# Antibody variants against a DUF3303 domain-containing protein

The target is a DUF3303 domain-containing protein: MSLMDALFYWLQMKWVSSAHPDDEAARETLLFFAQILSEDHGLTSFEVSSMDAGKVHVTYLKFDGSSRTVWFDREAVEQLNREMFGSPDNGNDDSDEAEEEETV

The starting antibody Fv, numbered sequentially along each chain: VH: QVQLVQSGAEVKKPGASVKVSCKASGYSIMLGIINWMRQAPGQGLEWMGWISSIPLEIKYADKFQGRVTFTLDTSISTAYMELSRLRSDDTAVYYCARHNLLQRSLEYWGQGTLVTVSS VL: DVVMTQSPLSLPVTLGQPASISCRSSQSLVNENGVNYLHWYLQKPGQSPQLLIYKASNRASGVPDRFSGSGSGTDFTLKISRVEAEDVGVYYCMQSINDTYTFGQGTKLEIK

Folding the sequences together gives this model.
């Protein structure tokens, strides 16, 4: 698994696990991807460093002290949680979304 | 609580195919890995392979490569194992089990599905 | 392929006495972090297998403390300190060090 793929799956599971803190399977899966990042890719730290409506930035540190920041599409990061637990958002009425989409 | 419920017993003729289902409840089948095993009458357990959803990946035991197919239907939380070109020595109880990702152990097992292949 | 060899294959035991089952692998089951990917299962008569011990020495949830696992690398042991009637069945070791898994032949424990 590539570093970028492992970071992406870790982020998706971070979202799922944060939204569903009592889900043991989600926590197990989050820890699994965290283990891949630390053990297979040699990261000593990896954290969401900033985010806005469109992007999630992750800063990671390797064991040699080098640091990098990468970004991921926020919609893509949030998608897994919607696929696993999504019903139509009860507070996000289709008529409201359609009207909002047409004006923006 | 995690449960795996398998489809009922089947009787098949040599040369046919069988498809065993494994329905998961208590967790999302998109999370984790489903393993398939079989046990011939009076014999030990035999690993057939596993399927993962995230990432999508499949491993077949060499003995079954080319005859077995694993699939997932996440919309109904169900895993499937299909074995083709059945022989009398494919008579066995077939099990699904959920893989614990951190332990790499088979923590939760289905009840088993007897497949009988008779001429 | 990793070959798993159990001994004995048949184990008659008197109630209340200890029992010991050996499992040996054709290659090391320890990874680069010192973790042994060797697990023990019990299949009671007419039931699906159930996990007893994971990663050589850790008891699964709900498993009595009379069950213990030990060993590292290629040689592993399951011990039952005092056998009870409910312990009857077939015991299997399983390796998961790589992406293909293998069971031992099984050890049938019986009360004599």
């Amino acid at each position: 698994m590539s570093l970028m793929d492992a970071l992406f799956y870790w982020l998706q599971m971070k979202w799922v696990s944060s939204a569903h803190p009592d889900d043991e399977a989600a926590r197990e899966t989050l820890l699994f991807f965290a283990q891949i990042l630390s053990e297979d890719h040699g990261l000593t730290s990896f954290e969401v460093s900033s985010m806005d409506a469109g992007k999630v930035h992750v800063t990671y540190l390797k064991f040699d002290g080098s640091s990098r920041t990468v970004w991921f599409d926020r919609e893509a990061v949030e998608q897994l949680n919607r696929e696993m637990f999504g019903s139509p958002d009860n507070g996000n009425d289709d008529s409201d979304e359609a009207e909002e989409e047409e004006t923006v | 609580q995690v449960q795996l419920v398998q489809s009922g017993a089947e009787v098949k003729k040599p040369g046919a195919s069988v498809k065993v289902s494994c329905k998961a409840s208590g967790y999302s089948i998109m999370l984790g890995i489903i393993n398939w095993m079989r046990q011939a009458p009076g014999q030990g357990l035999e690993w057939m392979g596993w399927i993962s959803s995230i990432p999508l990946e499949i491993k077949y035991a060499d003995k079954f490569q080319g005859r077995v197919t694993f699939t997932l239907d996440t919309s109904i939380s169900t895993a499937y194992m299909e074995l083709s070109r059945l022989r009398s020595d494919d008579t066995a109880v077939y099990y699904c089990a959920r893989h614990n990702l951190l332990q790499r152990s088979l923590e939760y097992w289905g009840q088993g599905t007897l497949v009988t292949v008779s001429s | 392929d990793v070959v798993m060899t159990q001994s004995p294959l048949s184990l008659p035991v008197t109630l209340g006495q200890p029992a010991s089952i050996s499992c040996r692998s054709s290659q090391s089951l320890v990874n680069e972090n010192g973790v042994n990917y060797l697990h023990w299962y019990l299949q009671k008569p007419g039931q699906s297998p159930q996990l007893l011990i994971y990663k050589a020495s850790n008891r699964a949830s709900g498993v009595p403390d009379r069950f213990s696992g030990s060993g590292s690398g290629t040689d592993f042991t399951l011990k039952i300190s005092r056998v009870e009637a409910e312990d009857v069945g077939v015991y299997y070791c399983m390796q998961s060090i790589n992406d293909t898994y293998t069971f031992g032949q099984g050890t049938k424990l019986e009360i004599k």

Every structure and outcome here is computed, and none rests on a binding measurement.

## Round 1: heavy I54 to V and N100 to Y

Two heavy-chain edits, I to V at position 54 and N to Y at position 100, make predicted binding much weaker. Heavy I54, in CDR-H2, rests against target Y9 and L80, while heavy N100, in CDR-H3, only grazes target E28. The variant cannot be placed reliably on the target. Valine may underfill a hydrophobic site, or tyrosine may be too bulky, but their effects cannot be separated.

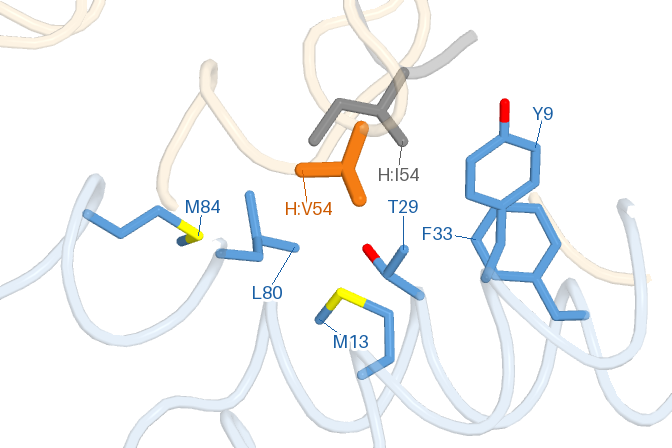
Heavy I to V at position 54 near target Y9 and L80, with the old side chain gray, the new one orange and target residues blue. Dashes in these pictures mark polar contacts in a single prediction; the discussion ignores those that don't recur across predictions.

## Round 2: heavy M30 to L

M to L at heavy position 30 is predicted to be harmful. This CDR-H1 methionine lies against target M84, and no dependable binding mode emerges with leucine. Both are hydrophobic, so the site may prefer methionine's longer, unbranched chain.

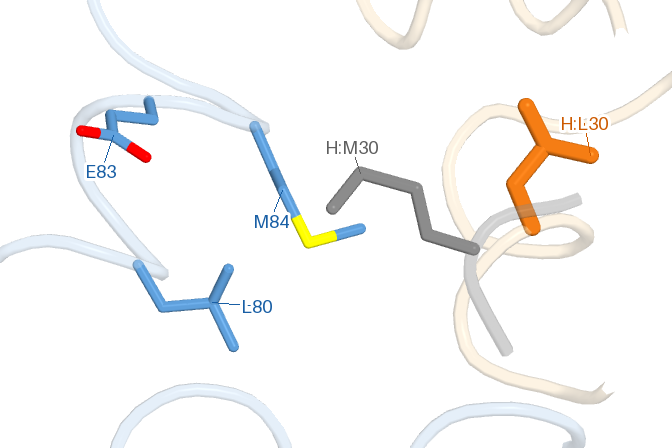
Heavy M to L at position 30, with target L80, E83 and M84.

## Round 3: heavy L31 to Y and light N33 to H

With L to Y at heavy position 31 and N to H at light position 33, the modelled interaction gets far weaker. Heavy L31 nestles among the helical target residues M13, A25, A26, T29 and M84, and light N33, in CDR-L1, hydrogen-bonds to target E39. The new contacts are uncertain. Tyrosine plausibly overfills the largely nonpolar pocket, though the light-chain edit may also contribute.

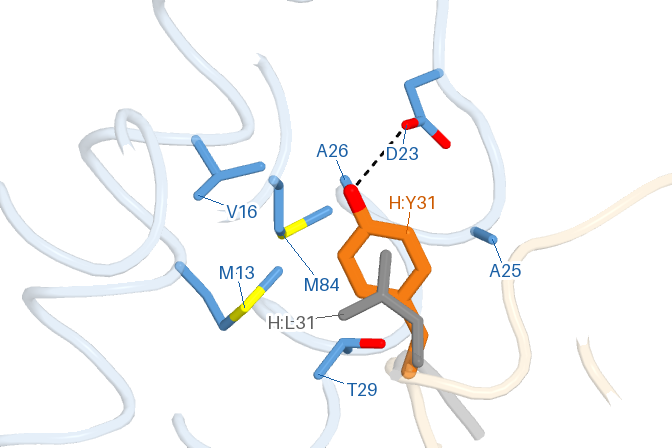
Heavy L to Y at position 31, among target M13, A25, A26, T29 and M84.

## Round 4: heavy L31 to V and L102 to H

L to V at heavy position 31, paired with L to H at heavy position 102, is expected to reduce affinity greatly. In the incumbent, the best design so far, heavy L102 meets target E28, L31 and F32. The variant has no trustworthy placement, but shortening one leucine and making the other polar could weaken hydrophobic packing at either site.

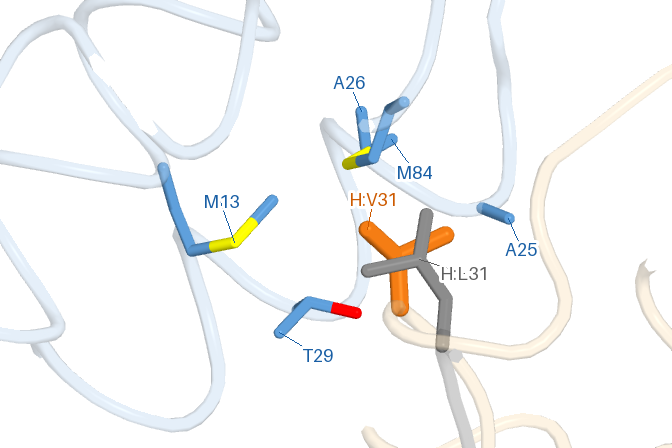
Heavy L to V at position 31, among target M13, A25, A26, T29 and M84.

## Round 5: heavy P55 to I and N100 to R

Predicted binding is much weaker after P to I at heavy position 55 and N to R at heavy position 100. Heavy P55 sits against target M1 and Y9, and its ring may help shape CDR-H2. Arginine could in principle pair with target E28, but the modelled complex is too uncertain to show this or to implicate either edit.

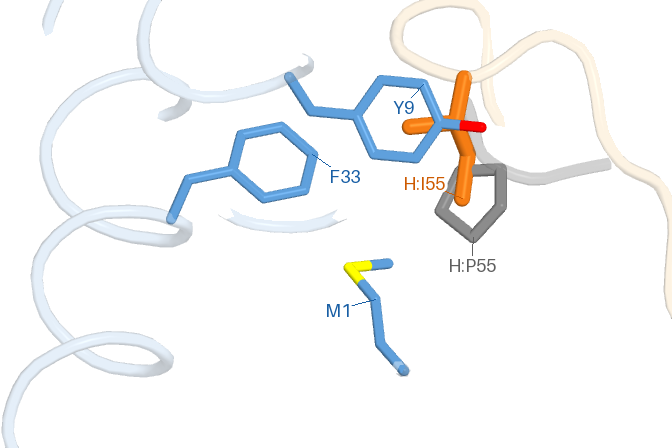
Heavy P to I at position 55, beside target M1, Y9 and F33.

## Round 6: heavy N100 to D

On its own, N to D at heavy position 100 is predicted to be very harmful. Aspartate is about the size of asparagine but brings a negative charge to a position bordering target E28. Repulsion is a likely explanation, although the variant's contacts cannot be established.

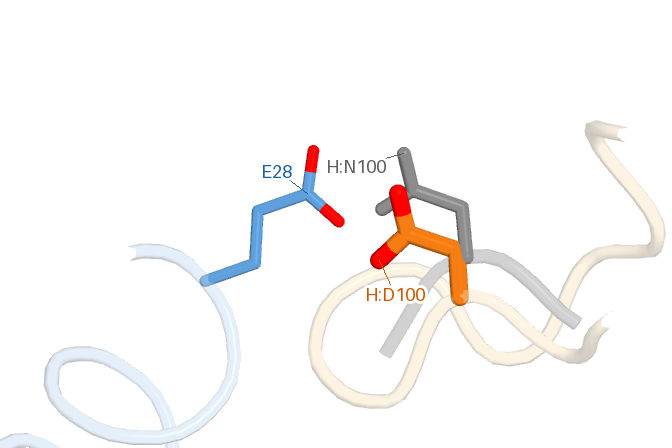
Heavy N to D at position 100, beside target E28.

## Round 7: heavy S28 to H and L101 to N

S to H at heavy position 28 and L to N at heavy position 101 together make the modelled interaction stronger, and this variant replaces the starting design as the incumbent. Where heavy S28 hardly reaches target M84, histidine presses against it and hydrogen-bonds to its backbone.

Heavy L101 has a backbone hydrogen bond to target E28 and lies across target E28, T29 and F32, whereas asparagine keeps only the F32 contact. Heavy E107 also comes close to the like-charged target E28. The histidine's gains may outweigh these apparent costs, but this round isolates neither edit.

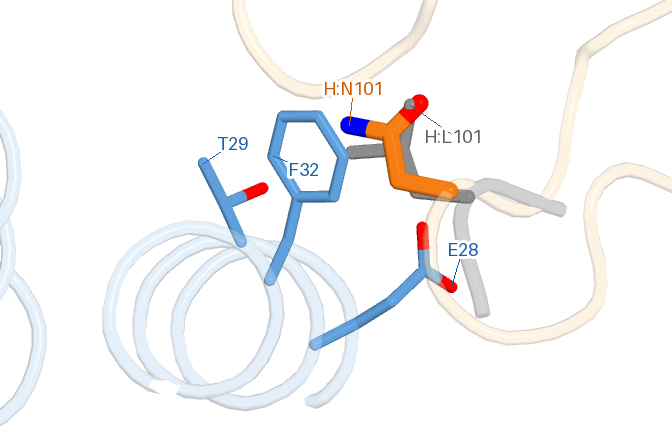
Heavy L to N at position 101, with target E28, T29 and F32.

## Round 8: heavy H99 to N and light N33 to Y

The pairing of H to N at heavy position 99 with N to Y at light position 33 is predicted to be harmless but brings no gain, so the incumbent stays. Either residue at heavy position 99 merely brushes target E28. Light Y33 trades a hydrogen bond with target E39 for packing against it, possibly an even exchange.

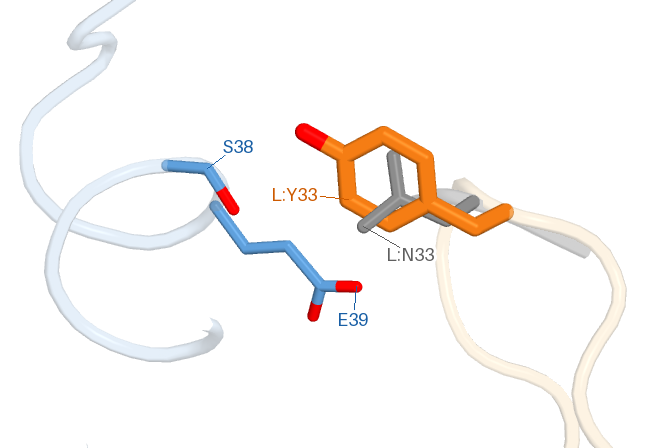
Light N to Y at position 33, beside target S38 and E39.

## Round 9: heavy N100 to H and light E32 to K

N to H at heavy position 100, combined with E to K at light position 32, is expected to enhance affinity, and both edits are carried forward. Heavy H100 turns a marginal contact with target E28 into packing and a hydrogen bond. Light E32 holds a negative charge near target D40, whereas lysine forms a salt bridge with it, leans on target E39 and hydrogen-bonds to that residue's backbone. Both edits suit an acidic surface, and their separate shares are unknown.

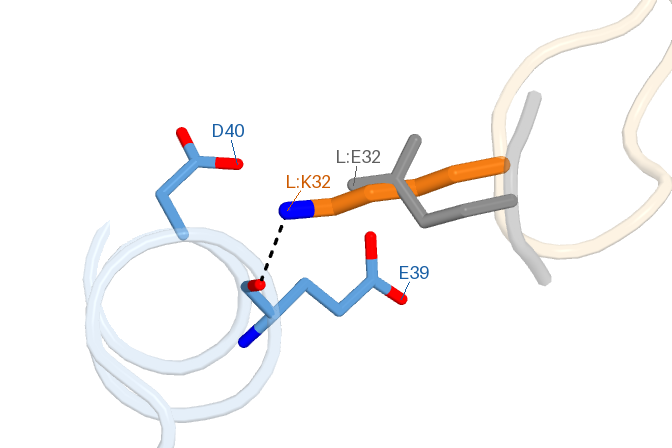
Light E to K at position 32, beside target E39 and D40.

## Round 10: heavy R98 to G

R to G at heavy position 98 makes predicted binding far weaker. Arginine forms a salt bridge with target E28, which glycine cannot supply, and no reliable complex results. Added flexibility at the base of CDR-H3 may compound the loss of charge.

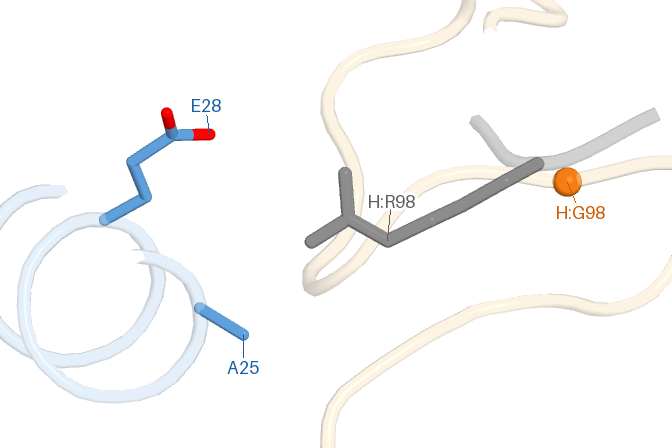
Heavy R to G at position 98, with target A25 and E28.

## Round 11: heavy N101 to L

With N to L at heavy position 101, a return to the starting residue, predicted binding is stronger and the variant becomes the incumbent. Heavy N101 at this stage hydrogen-bonds to target T29 and touches target F32. Leucine gives up that bond but recovers the backbone hydrogen bond to target E28 and the packing across target E28, T29 and F32. Covering this helix face seems worth more than the polar contact, which suggests that heavy H28 drives the gain in round 7.

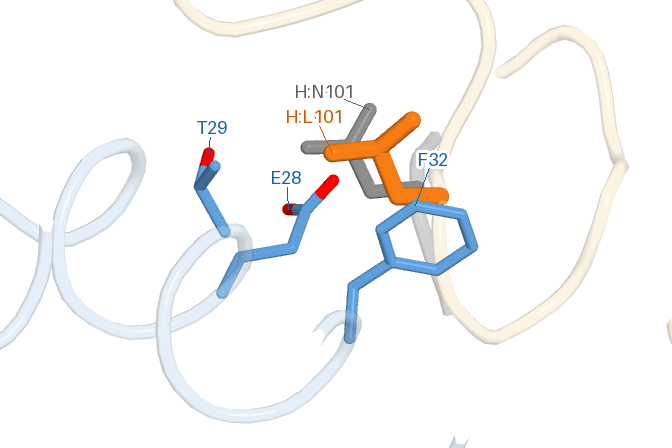
Heavy N to L at position 101, with target E28, T29 and F32.

## Round 12: heavy H28 to W and P55 to G

H to W at heavy position 28 and P to G at heavy position 55 are jointly expected to reduce affinity sharply. In the incumbent, heavy H28 hydrogen-bonds to the backbone of target M84 and lies against target M84 and F85, while heavy P55 meets target M1, Y9 and F33. The variant's placement is unresolved. Tryptophan may not reproduce histidine's bonding geometry, and glycine may cost both packing and loop rigidity.

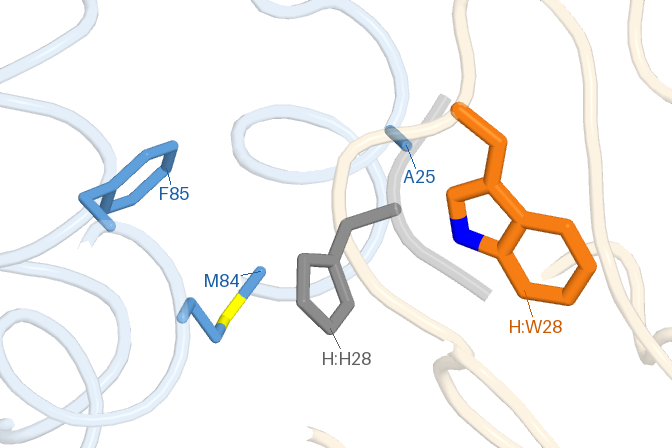
Heavy H to W at position 28, near target A25, M84 and F85.

## Round 13: heavy H28 to V

After H to V at heavy position 28 alone, the modelled interaction gets much weaker. No credible binding mode is available, but valine's side chain cannot hydrogen-bond to the backbone of target M84. Taken with serine's marginal contact, this suggests that the position needs both reach and a well-placed polar group.

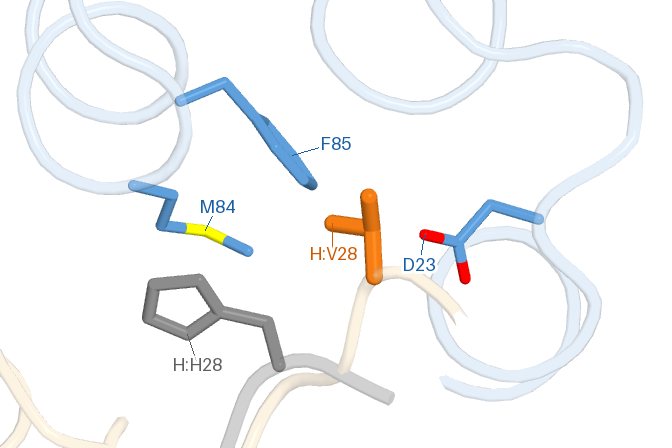
Heavy H to V at position 28, laid onto the earlier design's pose, near target D23, M84 and F85.

## Round 14: heavy L101 to S and light N33 to T

Predicted binding is weaker with L to S at heavy position 101 and N to T at light position 33. Serine retains contact with target F32 but loses target E28 and T29, including the backbone hydrogen bond. Threonine touches target E39 without asparagine's hydrogen bond. Either loss could account for the result.

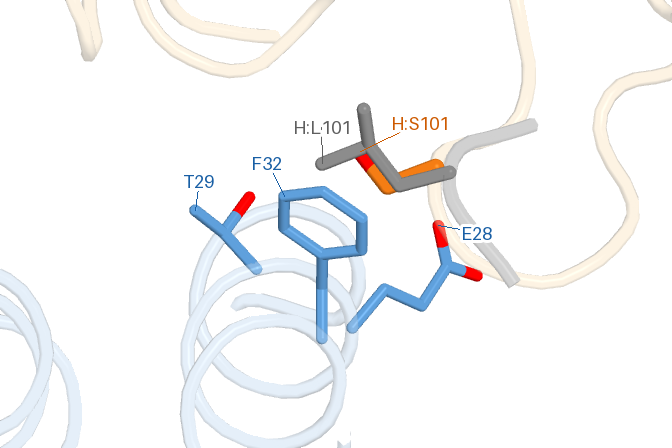
Heavy L to S at position 101, with target E28, T29 and F32.

## Round 15: heavy L101 to Y

L to Y at heavy position 101 is predicted to be harmful. Tyrosine still covers target T29 and F32 but loses the packing and backbone hydrogen bond with target E28. Elsewhere, heavy H100 gains contact with target A25 as heavy Y27 loses it, heavy I54 leaves target L80, and the salt bridge from heavy R98 to target E28 breaks. The larger ring appears to shift the wider interface.

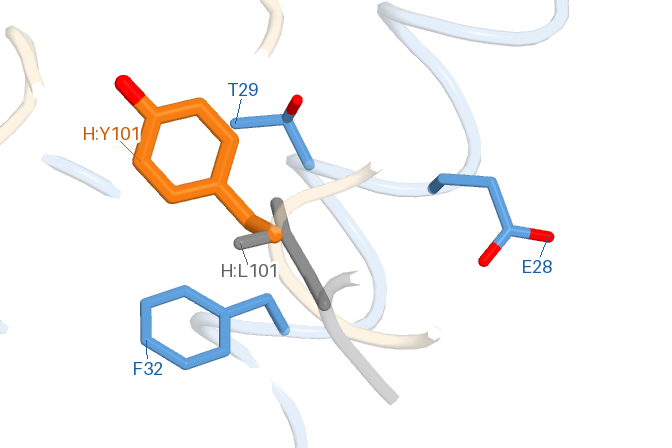
Heavy L to Y at position 101, with target E28, T29 and F32.

## Round 16: heavy I54 to P

I to P at heavy position 54 is expected to reduce affinity greatly. The incumbent's isoleucine reaches target Y9, F33 and L80, while proline keeps only L80. Heavy M30 also parts from target E83, and heavy L31 from target T29. Proline probably lacks the reach to meet the aromatic rings, and its constrained backbone may disturb neighbouring CDR-H1.

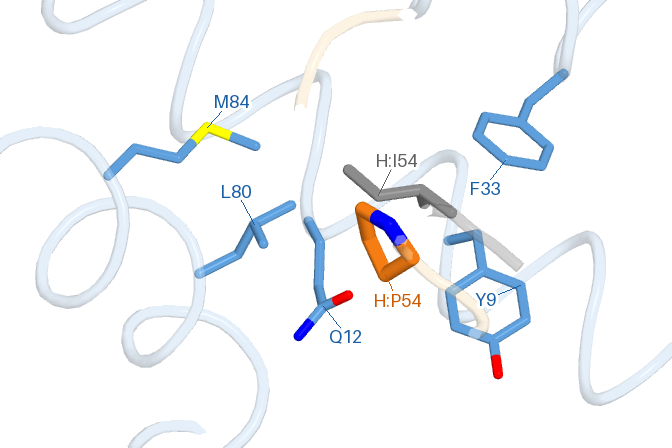
Heavy I to P at position 54, near target Y9, F33 and L80.

## Round 17: heavy P55 to Y and R98 to N

P to Y at heavy position 55 and R to N at heavy position 98 make the modelled interaction far weaker. A bulky ring replaces the proline lying against target M1, Y9 and F33, and neutral asparagine cannot keep the salt bridge to target E28. The new contacts are unknown. Losing the charge fits round 10, though either edit may be responsible.

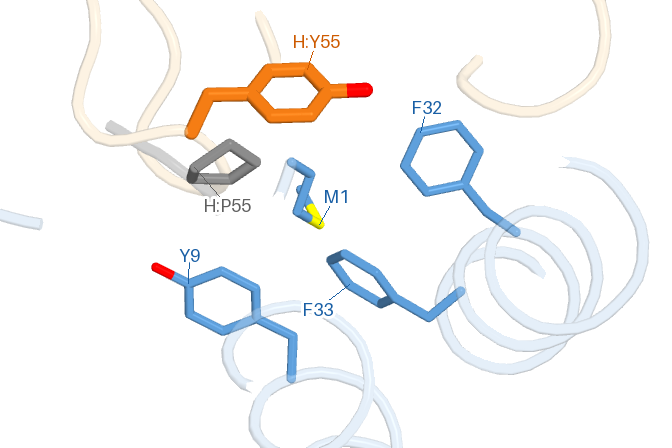
Heavy P to Y at position 55, beside target M1, Y9, F32 and F33.

## The design with heavy H28, heavy H100 and light K32

The best design of the series is the incumbent from round 11: VH: QVQLVQSGAEVKKPGASVKVSCKASGYHIMLGIINWMRQAPGQGLEWMGWISSIPLEIKYADKFQGRVTFTLDTSISTAYMELSRLRSDDTAVYYCARHHLLQRSLEYWGQGTLVTVSS VL: DVVMTQSPLSLPVTLGQPASISCRSSQSLVNKNGVNYLHWYLQKPGQSPQLLIYKASNRASGVPDRFSGSGSGTDFTLKISRVEAEDVGVYYCMQSINDTYTFGQGTKLEIK

It differs from the start by S to H at heavy position 28, N to H at heavy position 100 and E to K at light position 32. Its predicted binding is much stronger, and its interface is modelled with confidence.

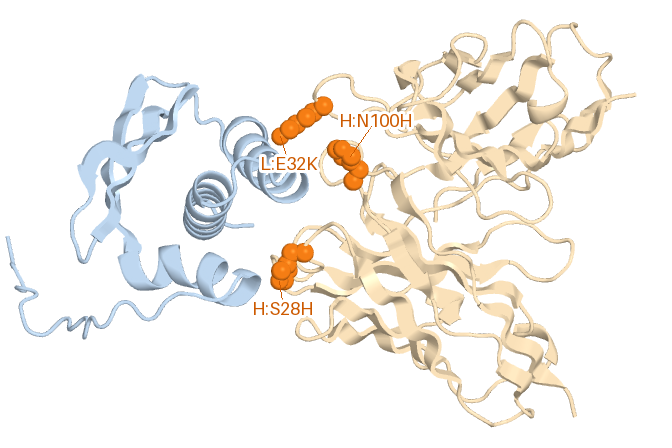
The whole final complex, with the target pale blue, the binder pale orange and side chains that differ from the start as orange spheres.

The predictions favor closely fitted nonpolar side chains against the target's helices: heavy L31 in the pocket around target M13 and M84, heavy I54 and P55 against target Y9 and F33, and heavy L101 and L102 over target F32. Near target E83 to F85, they prefer methionine at heavy position 30 and a backbone-bonding histidine at heavy position 28.

They also favor positive or polar partners for the target's acids. Heavy R98 forms a salt bridge with target E28, and heavy H100 rests against the same residue, without its earlier hydrogen bond. Light K32 pairs with target D40, and light N33 hydrogen-bonds to target E39, although tyrosine appears tolerable in its place.

The single edits predicted to do most harm are aspartate at heavy position 100, glycine at 98, valine at 28 and proline at 54. Smaller polar residues and tyrosine at heavy position 101 are also disfavored. Replacing heavy L31, P55 or L102 looks risky, but that evidence comes only from paired edits.